The target is a LuxR family transcriptional regulator from Rhodococcus.

Target sequence, possibly a single domain: MTTASLDHLRPPQIHAVPGQAHPMARGLRRPHLSPREIEVLLHWLRCDSKNEVAAGLFLSIGTVNTHLARIRTKYRDVGRSAPTKAALVARAVQDGLIELHEL

Starting nanobody, numbered sequentially along the chain: QVQLQESGGGLVQAGGSLRLSCAASGSSFRIFATGWYRQAPGKQRELLASITSSGYTNYADSVKDRFTISRDNAKNTVYLQINSLKPEDTAVYYCNSHRLRGRRSPDSYWGQGTQVTVSS

Folding the sequences together gives this model.
Amino acid sequence: MTTASLDHLRPPQIHAVPGQAHPMARGLRRPHLSPREIEVLLHWLRCDSKNEVAAGLFLSIGTVNTHLARIRTKYRDVGRSAPTKAALVARAVQDGLIELHEL
Amino acid sequence: QVQLQESGGGLVQAGGSLRLSCAASGSSFRIFATGWYRQAPGKQRELLASITSSGYTNYADSVKDRFTISRDNAKNTVYLQINSLKPEDTAVYYCNSHRLRGRRSPDSYWGQGTQVTVSS
């Protein structure tokens, strides 16, 4: 399926004005995660320890911790605080960053 | 299921340069991170440089001024440019790539190695 053919598959805007965000885009507020942050997040969600994340990405554990702290701050800043790993799993699934069968 | 092939080694005079390649083939280029190592005879394998799928790089202090790691996603290849070569750089150079799958620890794949020999 080409990207050009998908525009007309979107539901019609019932009450939106021209130039406003699509109704589906007004759902959950999404943090702006960098590619590196997404990389660390997804690895963290699939590992049992931060040591495994660090080893897998050739990073120090301190660097892993720094990235995870920044990710949590970004989620908090959009009103979707994720203080635990379980909360991060929920946020990543909600945002389409990972599917449950991948965990 | 992922196969790694190193190339680009050879005999070079001190002060010379080589570009090593680590080409990945198999099920897909879903490699999360790749590291370049070297091992001289009788010595432990040492990590020289690494790159993640996002392009984040790290270098060992001993080589950070002379070596550069890079990647080409279209070719599924990670490169190590090794400049200002010294006889002590003589070793077999290996790439090691990590692939995430499921809920298991990352799969780790090694290439067969490429010999770099630096003459004085």
């Amino acid at each position: 399926m080409t990207t050009a053919s998908l525009d007309h598959l979107r539901p019609p805007q019932i009450h939106a004005v021209p130039g406003q965000a699509h109704p589906m885009a007004r759902g959950l507020r999404r943090p702006h995660l960098s590619p590196r942050e997404i990389e660390v997040l997804l690895h963290w969600l699939r590992c049992d320890s931060k040591n495994e994340v660090a080893a897998g990405l050739f990073l120090s554990i301190g660097t892993v911790n720094t990235h995870l702290a920044r990710i949590r701050t970004k989620y908090r800043d959009v009103g979707r605080s994720a203080p635990t790993k379980a909360a991060l799993v929920a946020r990543a699934v909600q945002d389409g960053l990972i599917e449950l069968h991948e965990l | 299921q992922v196969q790694l092939q190193e190339s680009g080694g050879g005999l070079v005079q001190a002060g010379g340069s080589l570009r090593l390649s680590c080409a990945a083939s198999g099920s897909s280029f879903r490699i999360f991170a790749t590291g370049w190592y070297r091992q001289a005879p009788g010595k432990q394998r040492e990590l020289l440089a690494s790159i993640t799928s996002s392009g984040y790089t790290n270098y060992a202090d001993s080589v950070k001024d002379r070596f550069t790691i890079s990647r080409d996603n279209a070719k599924n290849t990670v490169y190590l440019q090794i400049n200002s070569l010294k006889p002590e750089d003589t070793a077999v150079y290996y790439c090691n790539s990590h692939r995430l799958r499921g809920r298991r620890s990352p799969d780790s794949y090694w290439g067969q190695g490429t010999q770099v020999t630096v003459s004085s």

All structures and binding changes here are computational predictions, not laboratory measurements.

What happens when the binder takes N58L and N96Q together? Predicted affinity is lower than for the starting design, which remains our reference, the best design so far. Binder N58 in CDR2 grazes target F58 and L59, and binder N96 in CDR3 just reaches the same phenylalanine. The mutant cannot be placed reliably on the target, and such light contacts do not reveal which swap is responsible.

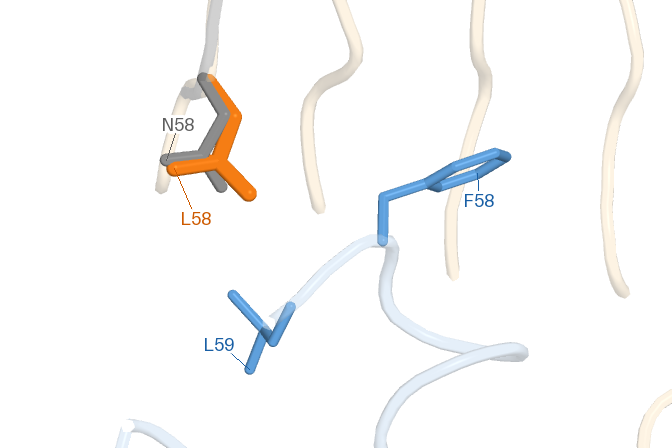
N58L is overlaid on the reference pose beside target F58 and L59, with the old side chain gray, the new one orange and target residues blue. The close-ups each come from a single predicted structure, whose polar contacts are dashed; the discussion ignores those that don't recur across predictions.

How does T34F in CDR1 fare? It lowers predicted affinity and is dropped. The binder's threonine makes only glancing contact with target F58, and the mutant has no dependable binding pose. A large aromatic ring may simply not fit where the small threonine sits.

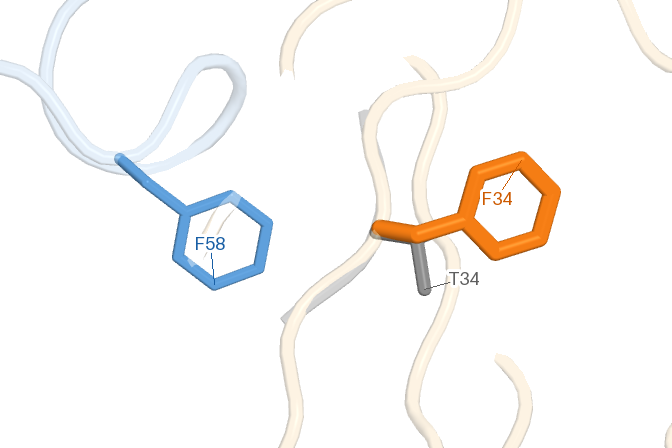
T34F is overlaid on the reference pose near target F58.

What about A33I, one position earlier? Predicted affinity falls here too, so alanine stays. Binder A33 rests against target L57 and F58, whereas the isoleucine mutant's placement is uncertain. A larger hydrophobic group might seem to suit these neighbours, but there is probably room for little more than a methyl.

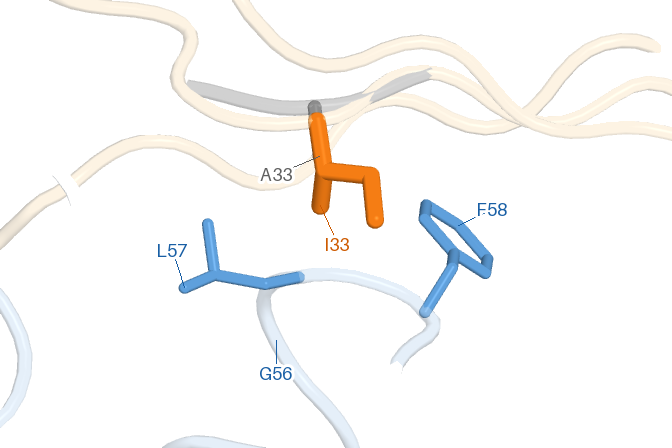
A33I is shown on the reference pose with target G56, L57 and F58.

What comes of pairing F32L in CDR1 with S53R in CDR2? Predicted affinity is higher, and this mutant becomes the reference. Leucine keeps the phenylalanine's contacts with target H43 and L57 and also reaches target G56. Arginine gives up the serine's side-chain hydrogen bond to target E39, though the backbone bond remains. Leucine may fit more snugly, or arginine's positive charge may complement the glutamate, but the two effects cannot be separated.

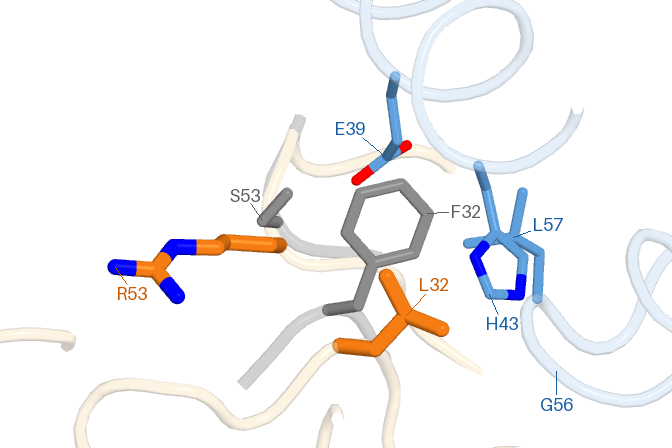
F32L and S53R appear with target E39, H43, G56 and L57.

What does S50G in CDR2 do to this new reference? The mutant has lower predicted affinity and is set aside. Serine lies against target F58, which glycine hardly reaches. Elsewhere, binder Y56 gains contact with target T63 and binder L100 with target R46, while binder L32 loses target G56 and binder T52 stops packing against target E39. In this setting, the new contacts apparently do not repay the lost ones.

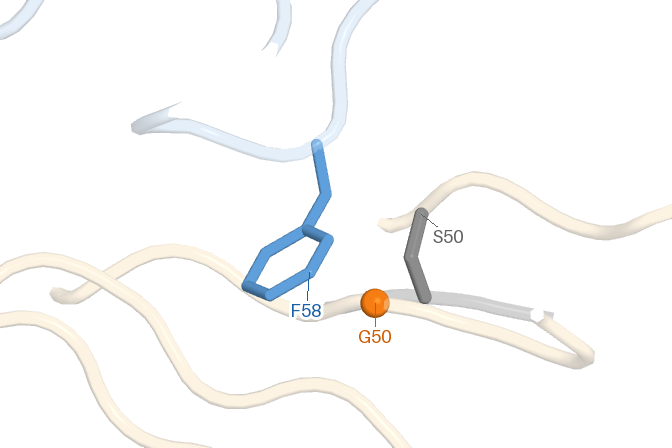
S50G is shown beside target F58.

How does the binder respond to L32M in CDR1? Predicted affinity drops sharply, and leucine is retained. Binder L32 contacts target H43, G56 and L57, but with methionine no trustworthy arrangement emerges. Both side chains are hydrophobic, so the difference may lie in shape, as methionine is unbranched and more flexible than either leucine or the original phenylalanine.

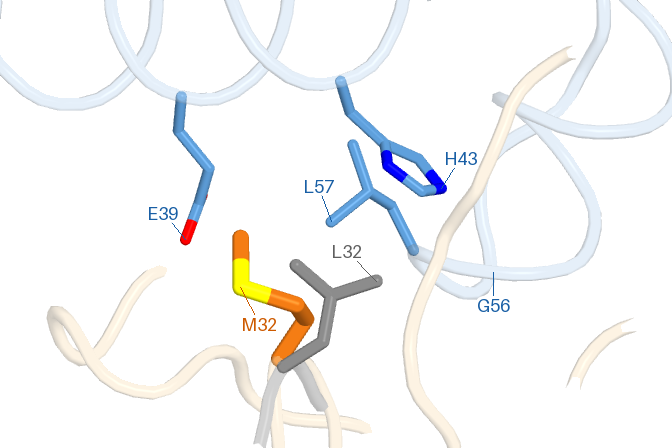
L32M is overlaid on the reference pose among target E39, H43, G56 and L57.

Moving to CDR3, what is the effect of H98N? Predicted affinity is lower, leaving the reference unchanged. Histidine hydrogen-bonds to the backbone of target A55 and G56 and sits against target G56 and F58. Asparagine preserves the packing and the A55 bond but loses the bond to G56. Binder S54 also parts from target P35, and binder R103 from target L103, which suggests that the shorter side chain shifts how the whole nanobody sits.

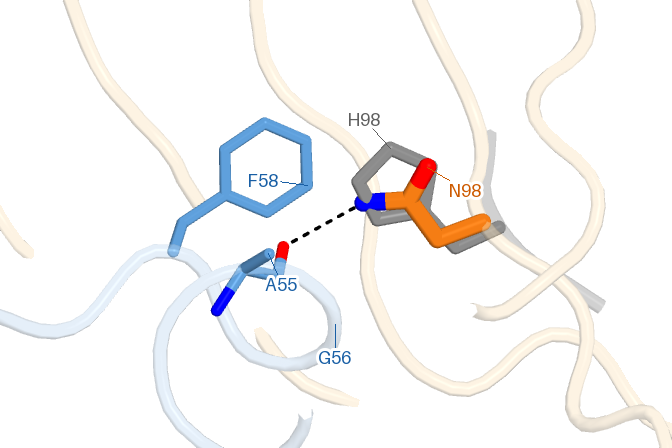
H98N appears with target A55, G56 and F58.

What follows from T52S in CDR2? This swap reduces predicted affinity and is not kept. Both residues hydrogen-bond to target E39, but only threonine also presses against that glutamate and target L57. The methyl group that serine lacks therefore seems to supply useful packing alongside the polar bond.

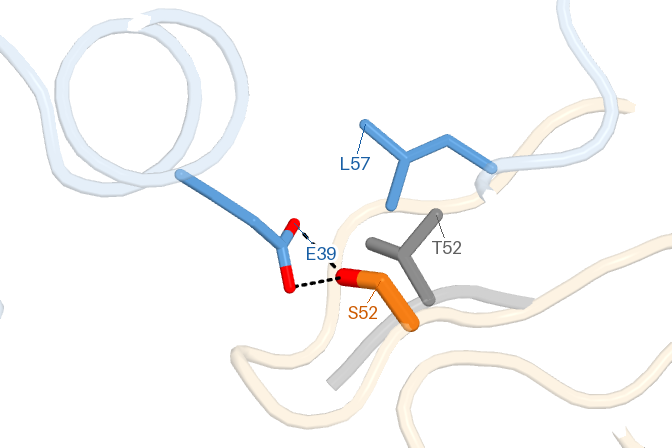
T52S is shown with target E39 and L57.

How do S54N in CDR2 and R103L in CDR3 work together? Predicted affinity is much lower, and neither is carried forward. Binder S54 touches target P35 and E39, bonding to the glutamate through both backbone and side chain. Binder R103 lies against target L103 and hydrogen-bonds to its backbone. Either swap could disrupt these polar links, but the mutant's pose is too uncertain to show how.

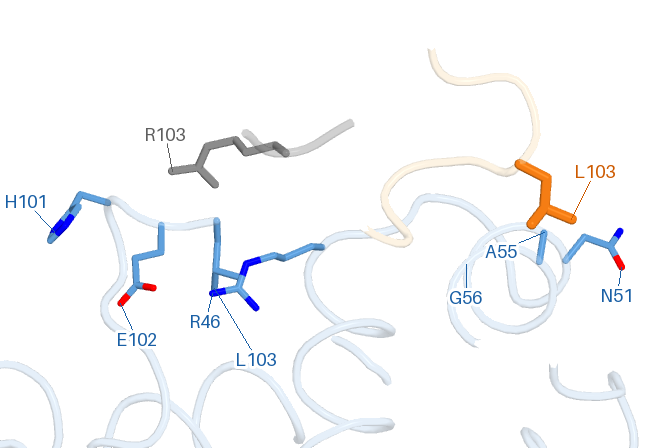
R103L is overlaid on the reference pose, with target residues including R46, E102 and L103.

What if A33G in CDR1 accompanies H98N in CDR3? The result is a large fall in predicted affinity, so the reference stands. Glycine removes the methyl that meets target L57 and F58, asparagine replaces the histidine bonded to the target backbone at A55 and G56, and no reliable complex is predicted. H98N alone costs less, so losing the methyl probably adds to the damage, at least in this combination.

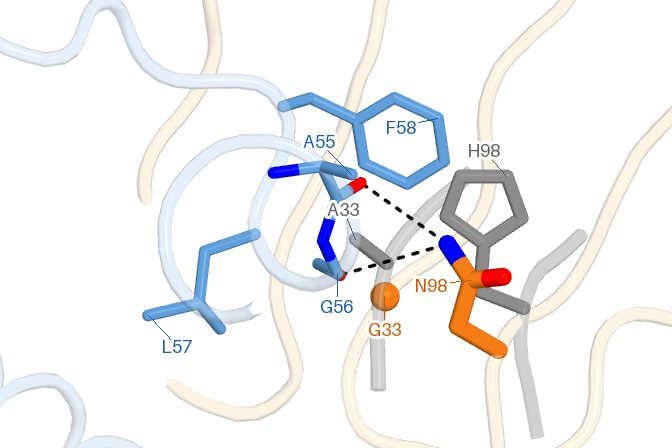
H98N and A33G appear with target A55, G56, L57 and F58.

Where do the CDR3 swaps H98S and P106I lead? They give lower predicted affinity and are discarded. Serine keeps the histidine's packing and hydrogen bond at target G56 but loses target A55 and F58. Binder position 106 trades target H43 for target C47 and G56. Meanwhile, binder L32 loses target G56 and L57, and binder Y56 loses target L59, suggesting a looser hold on this largely hydrophobic stretch.

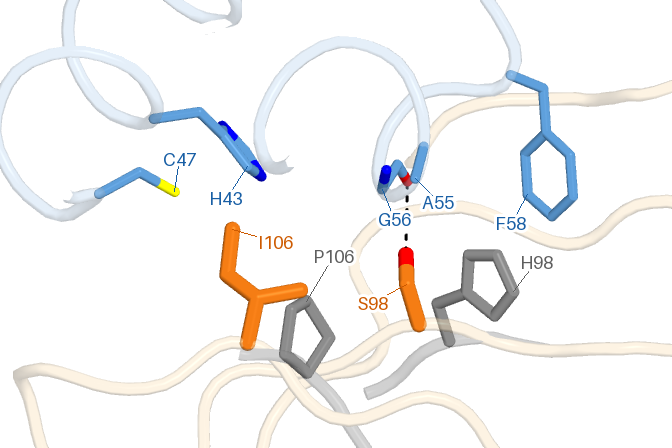
H98S and P106I are shown with target H43, C47, A55, G56 and F58.

What is the result of Y56I in CDR2 with L100H in CDR3? Predicted affinity rises, and both swaps enter the reference. Isoleucine retains the tyrosine's contacts with target R36 and L59 and adds target H67. Histidine settles against target R46, whereas the leucine only skims target H43. Binder S54 moves from target P35 to R36, and binder S105 loses its hydrogen bond to target E52. The added packing plausibly outweighs the losses, though neither swap can be credited alone.

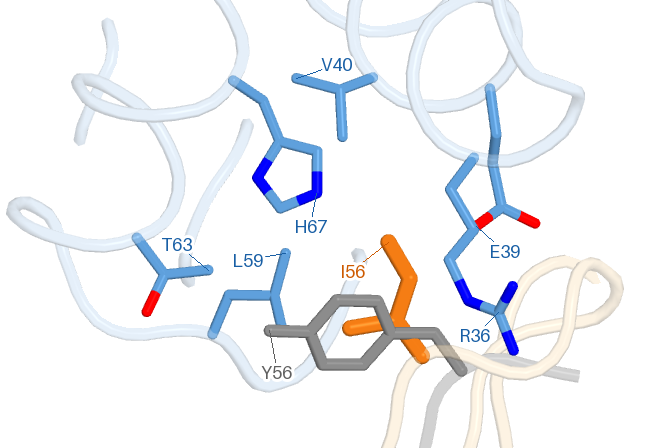
Y56I appears among target R36, E39, V40, L59, T63 and H67.

How does CDR2 respond to S50R plus I56V? Predicted affinity is far lower, and the pair is rejected. In the reference, binder S50 touches target F58 and hydrogen-bonds to its backbone, while binder I56 meets target R36, L59 and H67. The mutant cannot be positioned with confidence. Arginine may crowd the phenylalanine, and the shorter valine may give up some of isoleucine's reach.

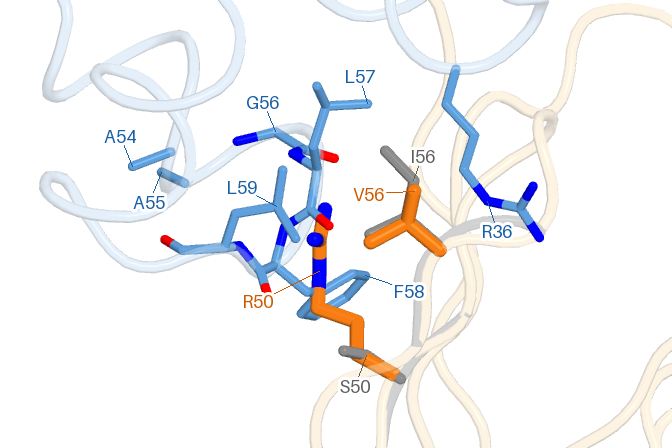
I56V and S50R are overlaid on the reference pose, with target residues including R36, F58 and L59.

What does S50G do now that the binder carries I56 and H100? Predicted affinity is much higher, making this mutant the reference. Glycine gives up the serine's hydrogen bond and most of its contact with target F58, and binder H98 loses its bond to target A55. In exchange, binder T52 and N58 both close onto target L59, and binder S54 gains a backbone hydrogen bond to target R36.

The same swap lowers predicted affinity when the binder has Y56 and L100. Perhaps removing the serine lets CDR2 settle closer only once the bulky tyrosine is gone. A swap can be worth retesting after its surroundings change.

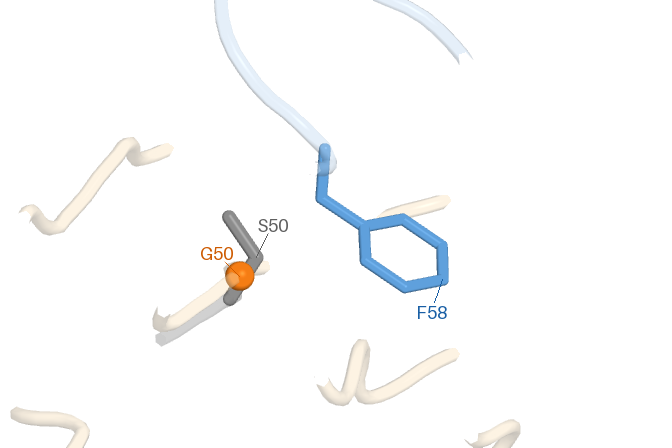
S50G is drawn next to target F58.

What happens with R53G and N58D, both in CDR2? The mutant shows higher predicted affinity and takes over as the reference. Glycine keeps the backbone hydrogen bond to target E39, which needs no side chain. Aspartate still contacts target L59, but replaces the asparagine's bond to the target F58 backbone with bonds to target S60, both backbone and side chain, and target T63. A carboxylate is well suited to such amide and hydroxyl donors, which may explain the gain, although neither swap is tested alone. Binder H100 also leaves target R46 for target H43 and G56, bonding to the latter's backbone.

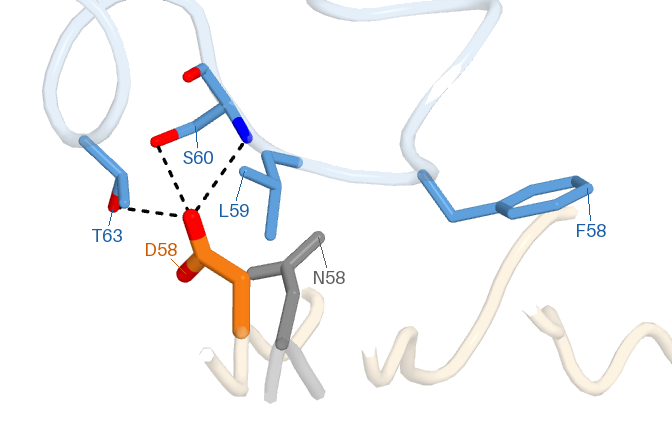
N58D is shown with target F58, L59, S60 and T63.

How does the CDR2 pair S54N and I56Q fare? Predicted affinity falls steeply, and the reference is kept. Binder S54 nestles against target R36 and E39 and hydrogen-bonds to both, while binder I56 contacts target R36, L59 and H67. No convincing pose is found for the mutant. Asparagine may be too large for the serine's niche, or glutamine too polar for the isoleucine's. Both mutants containing S54N fare very poorly, but each carries a second swap.

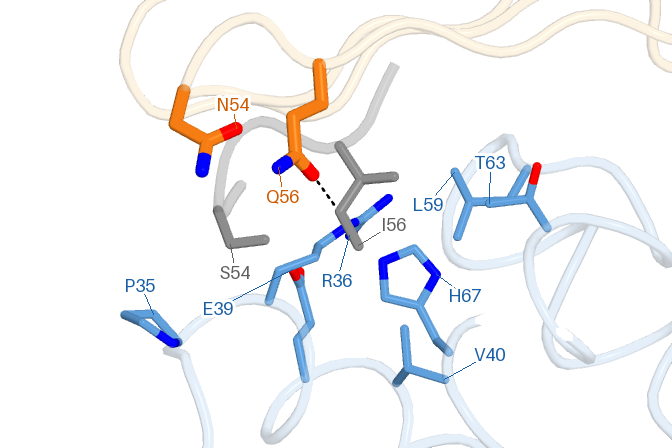
I56Q and S54N appear with target residues including R36, E39, L59 and H67.

The best design overall carries F32L, S50G, S53G, Y56I, N58D and L100H, and its predicted affinity is much higher than that of the starting nanobody.

Its sequence is: QVQLQESGGGLVQAGGSLRLSCAASGSSFRILATGWYRQAPGKQRELLAGITGSGITDYADSVKDRFTISRDNAKNTVYLQINSLKPEDTAVYYCNSHRHRGRRSPDSYWGQGTQVTVSS

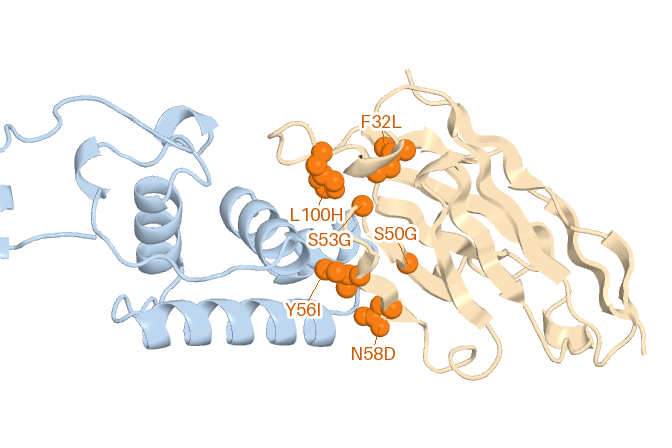
The whole final complex shows the target in pale blue and the binder in pale orange, with side chains that differ from the start as orange spheres.

The predictions favor a binder that encloses the target's hydrophobic L57, F58 and L59. In the confidently modelled final complex, binder A33, N96 and H98 and the framework residues Y37 and L47 surround target F58. Alanine appears to be the best size tried at binder position 33, and histidine is preferred at 98, where it combines packing with a bond to the target G56 backbone. Binder H100 bonds to that same target residue, and the hydrophobic binder I56 spans target R36, L59 and H67.

Around this patch, the predictions favor compact polar groups in CDR2. Binder T52 offers target E39 a hydroxyl while also packing, the small binder residues G53, S54 and G55 form backbone bonds with target E39 or R36, and binder D58 accepts hydrogen bonds from target S60 and T63. Glycine is favored at binder position 50, but only with I56 and H100 in place among the backgrounds tried.

The binder swaps to avoid, on these predictions, are bulky residues at 33 or 34, methionine at 32, and shorter side chains at 52 or 98. Arginine at 50, asparagine at 54, and valine or glutamine at 56 also look unfavorable, though that evidence comes only from paired swaps.